The binder covers a patch of β-sheet and adjoining loops on LolB, an outer-membrane lipoprotein from Alteromonas. The patch mixes charged side chains with polar and aromatic ones, and the binder, a nanobody, meets it with CDR2, CDR3 and part of its framework. All structures and effects on binding described here come from computer prediction, not from experiment.

Target sequence: MQLRWIFLTLGLLLLSACSTLPSGPDTAVNLPAQLQALERVTHWKAQGKIAFRDSTQALSANLIWRTQQPEFHFRMTNLLGITLVDLQVTEQLSTLKSNDKTYTDTDPAELISRTTGWEIPVAQLLNWMKGLPGKGDKYSFTEQGLVDRLTPNCADCTNWQVNYDNYGDVEGVWLPHSLTLTQTDNPDTFIKIRIDRWTLN

Starting nanobody: EVQLLESGGGLVQPGGSLRLSCAASGRTISNFALAWFRQAPGKERELVSEITDTGFTLYADSVKGRFTISRDNSKNTLYLQMNSLKPEDTAVYYCNAERLGSGGNEEYWGQGTLVTVSS

In silico complex, binder last:
Amino acid sequence: MQLRWIFLTLGLLLLSACSTLPSGPDTAVNLPAQLQALERVTHWKAQGKIAFRDSTQALSANLIWRTQQPEFHFRMTNLLGITLVDLQVTEQLSTLKSNDKTYTDTDPAELISRTTGWEIPVAQLLNWMKGLPGKGDKYSFTEQGLVDRLTPNCADCTNWQVNYDNYGDVEGVWLPHSLTLTQTDNPDTFIKIRIDRWTLN
Amino acid sequence: EVQLLESGGGLVQPGGSLRLSCAASGRTISNFALAWFRQAPGKERELVSEITDTGFTLYADSVKGRFTISRDNSKNTLYLQMNSLKPEDTAVYYCNAERLGSGGNEEYWGQGTLVTVSS
């Protein structure tokens, strides 16, 4: 009896001690100023978790993403810290390492498609991570004026939808800490990204 | 505990070159991301270049093509080769070592080395 209550209490304390997602601004945000600030954010690091889900399975990994746009280093690791995917993208070449094999391509989307079978819109992800719409994208807003849903309008990505949540103030810029990417023609399949920490400089 | 010590700063004419070094002690830094930052008088500290534990490099636009970052894990040392130096490159240059982890992050800074580009 008492030991059971101690474990429950300790479990609740551990959940409270884990990172908590931000709840967003309390007051309206100046969206034009916010979008200008997002365009100036070209160097960023994101640390968190990524999950892939379909009707038969769910996979999750730790994520470390380092970017000086348009170049980046994306790494997924398991709970033991073992690298599952290491993707390095430069303007000239993309390199993916997985299962002790190395793959290259000048187009990172082709590299991922060829090695995994997944059609991921890599070229757009850098701005989607920040909540920054591209030219011609359709989007909607939270009550406070931040982008909460984005429907891309690019040739290779019209079947995607991005939902944003948990905006936090990061060095004076509002950045999403939760992203859900879904395919409109396959809604049981989606990608969830939780960002525990953004670093901008 | 990691201690970082920069060296190689000095006075150089425009168009000249310098090579900065950052020696790490206390622990090996082979699994750290390493970086150079700089701070000019009256300005905020800014990233110059970064090299990951796997050797991937990133450069600020203002130095791309002129500066080259490298690391030698066997010597526990980070380098910055600075070519075609401009007066705008005048700053204190800082070494940074960073390891990001799910349970917490580690970060260490050096004391800095002054680079002055002037005729």
């Amino acid at each position: 009896m008492q030991l059971r209550w101690i474990f429950l209490t300790l479990g609740l304390l551990l959940l409270s001690a884990c990172s908590t997602l931000p709840s967003g601004p309390d007051t309206a945000v100046n969206l034009p100023a916010q979008l200008q600030a997002l365009e100036r954010v070209t160097h960023w690091k994101a640390q968190g978790k990524i999950a892939f889900r379909d009707s038969t399975q769910a996979l999750s990994a730790n994520l470390i993403w380092r970017t000086q746009q348009p170049e980046f280093h994306f790494r997924m690791t398991n709970l033991l810290g073992i690298t599952l995917v290491d993707l390095q993208v430069t303007e000239q070449l993309s390199t993916l390492k997985s299962n002790d094999k190395t793959y290259t391509d000048t187009d990172p989307a082709e590299l991922i498609s060829r090695t995994t079978g997944w059609e991921i819109p890599v070229a757009q992800l850098l701005n989607w991570m920040k909540g920054l719409p591209g030219k011609g994208d359709k989007y909607s807003f939270t009550e406070q004026g931040l982008v909460d849903r984005l429907t891309p309008n690019c040739a290779d990505c019209t079947n995607w939808q991005v939902n944003y949540d948990n905006y936090g103030d990061v060095e004076g810029v509002w950045l999403p800490h939760s992203l859900t990417l879904t395919q409109t023609d396959n809604p049981d399949t989606f990608i969830k990204i939780r960002i525990d920490r953004w670093t901008l400089n | 505990e990691v201690q970082l010590l920069e060296s190689g700063g000095g006075l150089v004419q425009p168009g000249g070159s310098l090579r900065l070094s950052c020696a790490a002690s206390g622990r090996t830094i082979s699994n750290f991301a390493l970086a150079w930052f700089r701070q000019a008088p009256g300005k905020e500290r800014e990233l110059v270049s970064e090299i990951t534990d796997t050797g991937f490099t990133l450069y600020a636009d203002s130095v791309k093509g002129r500066f080259t970052i490298s690391r030698d894990n066997s010597k526990n040392t980070l380098y910055l080769q600075m070519n075609s130096l401009k007066p705008e490159d005048t700053a204190v240059y800082y070494c940074n070592a960073e390891r990001l982890g799910s349970g917490g992050n580690e970060e260490y800074w050096g004391q800095g080395t002054l680079v002055t580009v002037s005729s």

Residues are numbered sequentially along each chain, not by an antibody scheme. Each trial alters the current lead, the best design so far, which at first is the starting nanobody.

## Trial 1: G103->E

The binder's G103, in CDR3, has no stable contact with the target. With glutamate there, the model finds binding about as likely as before, and the swap is not kept. E103 also lacks a partner, which probably explains the indifference.

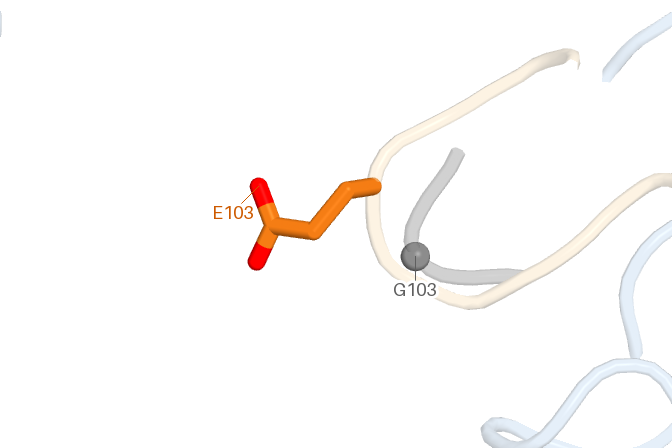
G103->E, with the old binder laid onto the new pose and no target residue near enough to draw; close-ups show old side chains in gray, new ones in orange and target residues in blue. Dashes in these pictures mark polar contacts in a single prediction; some don't hold up in repeat predictions, and the text doesn't count them.

## Trial 2: G103->E/N105->D

The same swap is now paired with one at CDR3's N105, which hydrogen-bonds to the target's Q47. The pair makes a far poorer predicted binder and is dropped. The model cannot place this variant reliably. Since G103->E alone changes little, the damage points to D105, at least alongside E103. Aspartate cannot donate a hydrogen bond as asparagine does, and it brings another negative charge into the loop.

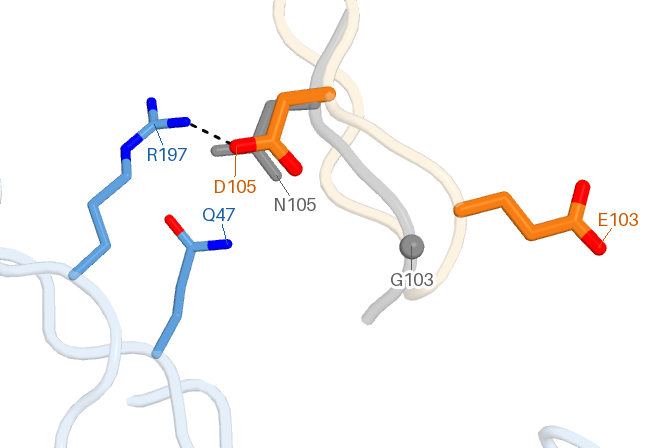
G103->E/N105->D, with the target's Q47 and R197.

## Trial 3: E98->D

E98, in CDR3, forms salt bridges with the target's K45 and R66. Shortening it to aspartate makes binding more likely, by the model, and this design becomes the current lead. D98 keeps both bridges. The binder's F37, L47 and L100 gain packing against the target's H43, Q68 and K45 respectively, although the binder's E50 loses its bridge to K45. The shorter acid may let the surfaces settle closer while preserving the charge pairing.

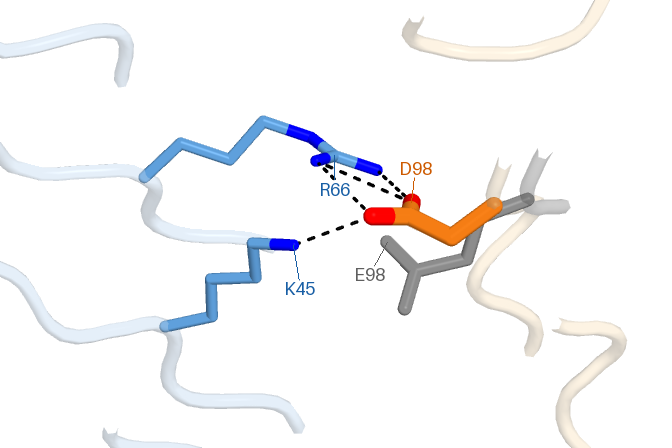
E98->D, with the target's K45 and R66.

## Trial 4: Y59->R/G103->E

Y59, in CDR2, only grazes the target's Q68, and G103 still has no partner. The result is a better predicted binder, and both swaps are carried forward. R59 forms a salt bridge with the target's E71, which the binder's K64 gives up, while E103 makes no lasting contact. The new bridge is a plausible cause, given the neutral first trial, but Y59->R is never tested alone.

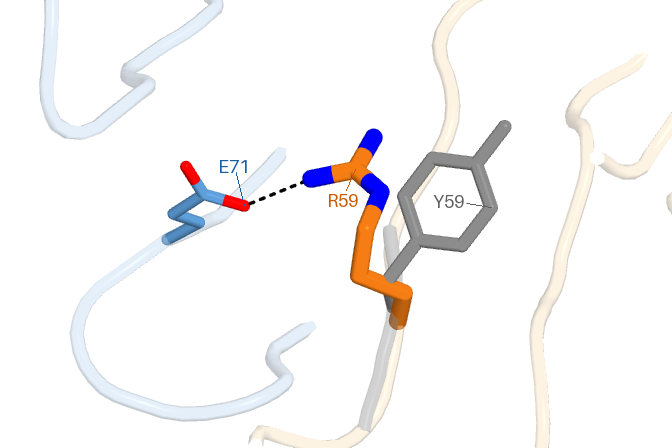
Y59->R, with the target's E71.

## Trial 5: F56->W/D98->F

F56, in CDR2, lies against the target's F72, H73, Q88, V89 and T90, and D98 pairs with K45 and R66. By the model, this variant is much less likely to bind, so the current lead stands. No dependable pose emerges. Tryptophan may be too large for its site, and phenylalanine removes a charge that suits the basic pair, but the two effects cannot be separated.

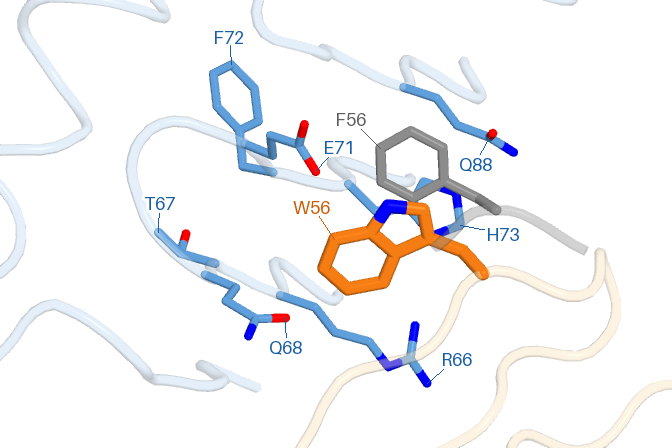
F56->W, with the target's R66, T67, Q68, E71, F72, H73 and Q88.

## Trial 6: T54->Y/N105->S

CDR2's T54 hydrogen-bonds to the target's Q88, and N105 to its Q47. Changing both gives a much poorer predicted binder, which is discarded. Y54 rests against the target's D86 and K97, and S105 retains the bond to Q47. The whole binder shifts, bringing its E44 near the target's like-charged E171 and breaking the links from its E50 to H43 and its K64 to E91. The bulky tyrosine could drive this movement, though neither swap is isolated.

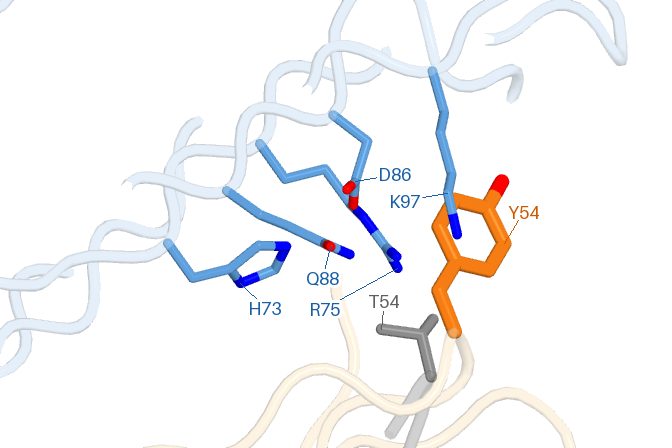
T54->Y, with the target's H73, R75, D86, Q88 and K97.

## Trial 7: L58->M

L58, in CDR2, sits against the target's R66, T67, Q68 and E71. With methionine, the design is more likely to bind, by the model, and takes over as the current lead. M58 keeps those neighbours and also reaches F72. A flexible, unbranched chain probably follows this surface better, enough to offset the binder's D61 now lying near the target's acidic E91.

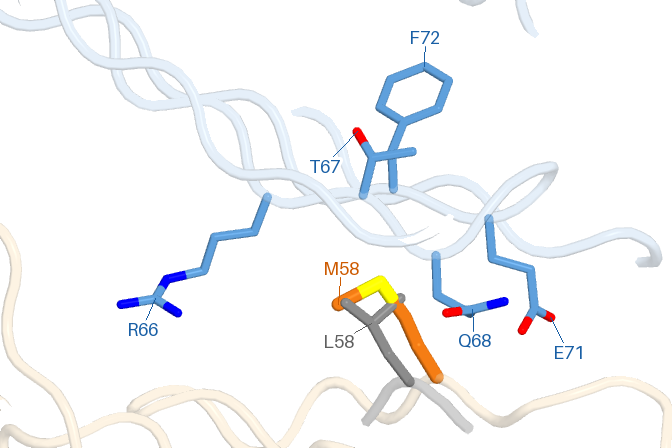
L58->M, with the target's R66, T67, Q68, E71 and F72.

## Trial 8: L100->P

CDR3's L100 leans on the target's K45, Q47 and R66. Proline leaves the design far less likely to bind, by the model, and is rejected. P100 merely brushes Q47, and hydrogen bonds vanish between the binder's N105 and Q47 and between its E107 and N201. Proline probably both removes packing surface and bends the loop away from its other partners.

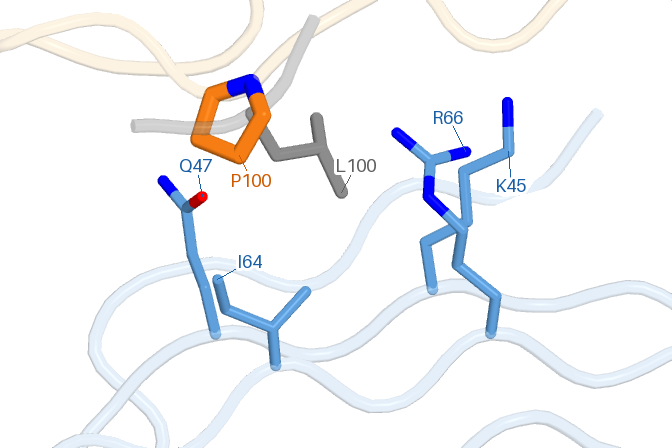
L100->P, with the target's K45, Q47, I64 and R66.

## Trial 9: E107->Q

E107, late in CDR3, hydrogen-bonds to the target's N201. The glutamine variant is an equally good predicted binder, or nearly so, and the current lead stays. Q107 has little contact with N201, but the binder's G101 backbone gains a hydrogen bond to R197, and its N105 gains bonds to R197 and T199. Gains and losses seem to cancel.

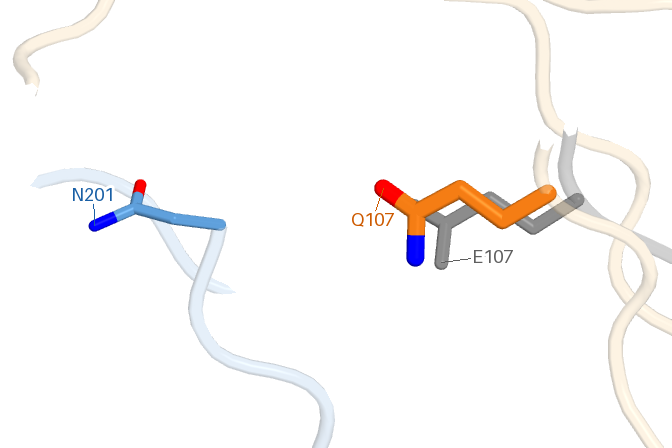
E107->Q, with the target's N201.

## Trial 10: G104->Y

G104 is another CDR3 glycine without a regular partner. Tyrosine leaves the predicted chance of binding essentially unchanged and is not adopted. Y104 bonds to the target's Q47 through its backbone, while the binder's N105 loses its own bond to that residue. The ring itself appears to add little.

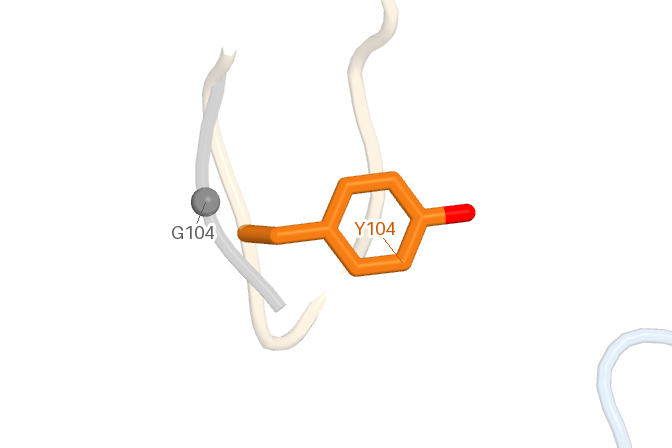
G104->Y, with no target residue near enough to draw.

## Trial 11: D53->R

D53, in CDR2, forms a salt bridge with the target's R75. Reversing its charge produces a far poorer predicted binder, and aspartate stays. The model no longer settles on a trustworthy complex. The likely reason is the loss of the bridge, perhaps compounded by repulsion between the arginines.

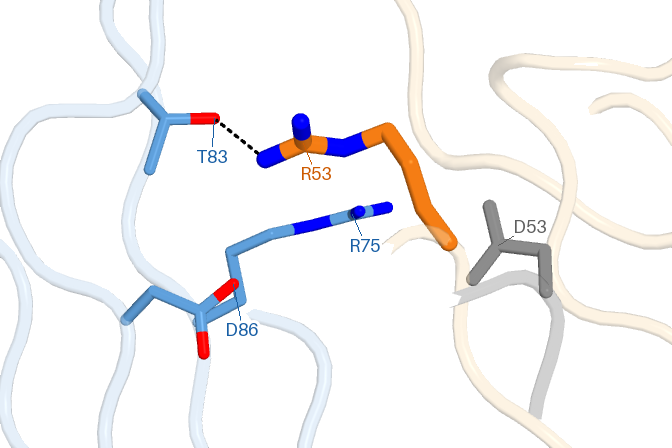
D53->R, with the target's R75, T83 and D86.

## Trial 12: E50->L

CDR2's E50 hydrogen-bonds to the target's H43 and pairs with its R66. The model rates the leucine variant much less likely to bind, so it is set aside. Its placement is too uncertain for contacts to be read. Leucine can make neither interaction and presumably leaves polar target groups unsatisfied within the interface.

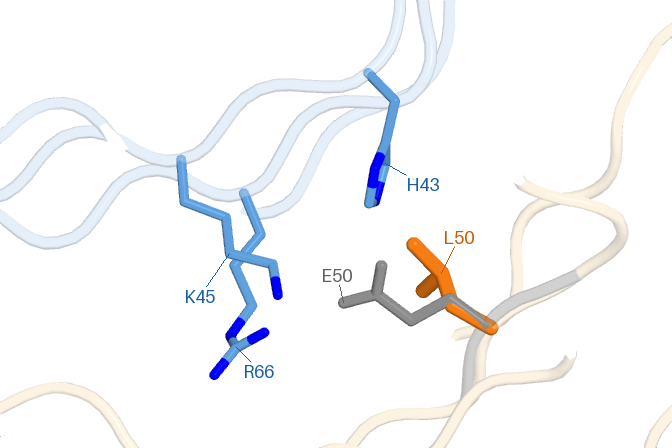
E50->L, with the variant laid onto the earlier design's pose beside the target's H43, K45 and R66.

## Trial 13: A33->D/T52->I/G104->N

A33, in CDR1, lightly touches the target's R66, CDR2's T52 skims R66 and H73, and G104 is unengaged. Together the swaps yield a better predicted binder, which becomes the current lead. D33 forms salt bridges with K45 and R66, I52 packs against R66 and H73, and N104 just reaches R197.

The surrounding network rearranges. The binder's D53 gains a bridge to R66 as its E50 and D98 lose theirs, E50 regains K45, and T54 releases Q88. An extra acid and a larger nonpolar side chain both plausibly suit this area, but no single swap can be credited.

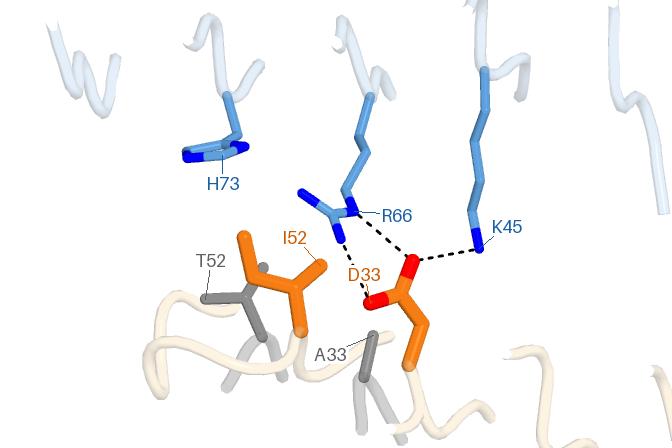
A33->D/T52->I, with the target's K45, R66 and H73.

## Trial 14: M58->Y

M58 contacts the target's R66, T67, Q68, E71 and F72. Tyrosine makes binding far less likely, by the model, and methionine is retained. The prediction offers no credible docking arrangement. Since leucine and methionine both fit, the site probably accepts aliphatic chains but has no room for this rigid ring.

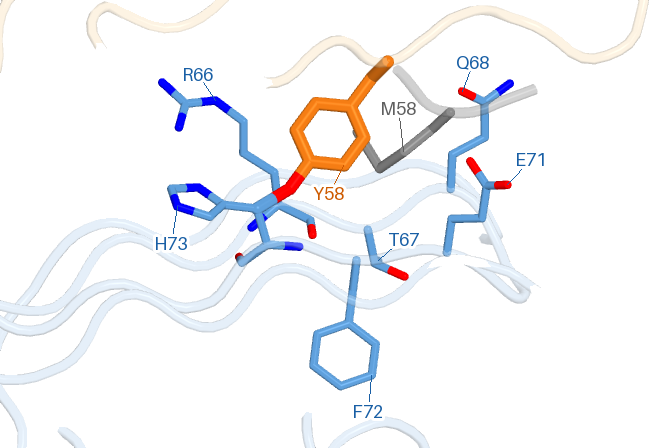
M58->Y, with the target's R66, T67, Q68, E71, F72 and H73.

## Trial 15: D53->G

D53 now bridges the target's R66 as well as R75. Removing its side chain gives a much poorer predicted binder, and the current lead is unchanged. Again the pose is unresolved. Glycine adds no repelling charge, so this result and D53->R together suggest that the aspartate itself matters, although added backbone flexibility could contribute.

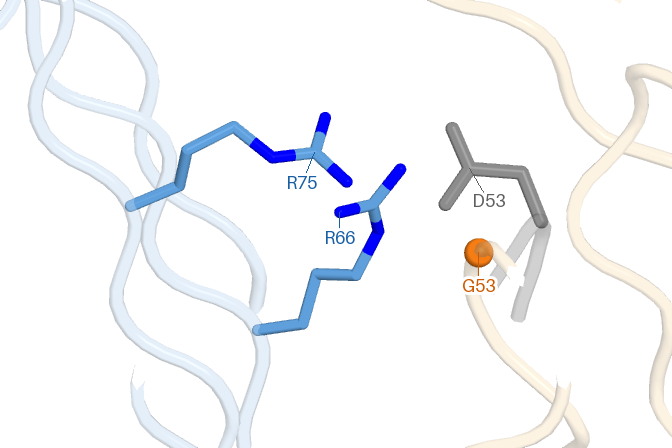
D53->G, with the variant laid onto the earlier design's pose beside the target's R66 and R75.

## What the target wants

The best design overall comes from trial 13 and carries A33->D/T52->I/L58->M/Y59->R/E98->D/G103->E/G104->N. It is a far better predicted binder than the start, with a confidently modelled interface.

Final nanobody: EVQLLESGGGLVQPGGSLRLSCAASGRTISNFDLAWFRQAPGKERELVSEIIDTGFTMRADSVKGRFTISRDNSKNTLYLQMNSLKPEDTAVYYCNADRLGSENNEEYWGQGTLVTVSS

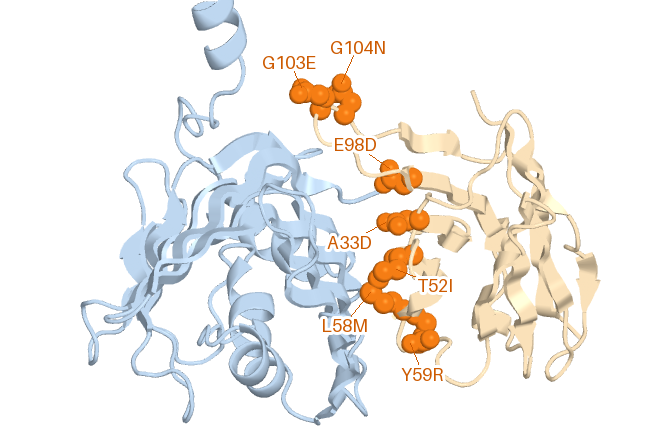
The whole final complex, with the target in pale blue, the binder in pale orange and side chains that differ from the start as orange spheres.

The predictions favor acids facing the target's basic K45, R66 and R75, supplied by the binder's D33, E50, D53 and D98, with aspartate preferred to glutamate at 98. Around these they favor nonpolar packing: the binder's I52 on R66 and H73, F56 across F72, H73 and Q88 to T90, a flexible M58 along R66 to F72, and L100 on K45, Q47 and R66. The target's acidic E71 and E91 are matched by the binder's R59 and K64. In CDR3, asparagine is favored at 105, where it finally bonds to the target's R197 and T199, while positions 103, 104 and 107 tolerate the changes tried.

The predictions argue against removing the acid at binder position 50 or 53, and against tyrosine at 58, proline at 100 and aspartate at 105. Larger aromatics at 54, 56 and 98 are also suspect, though each is tested only alongside another swap.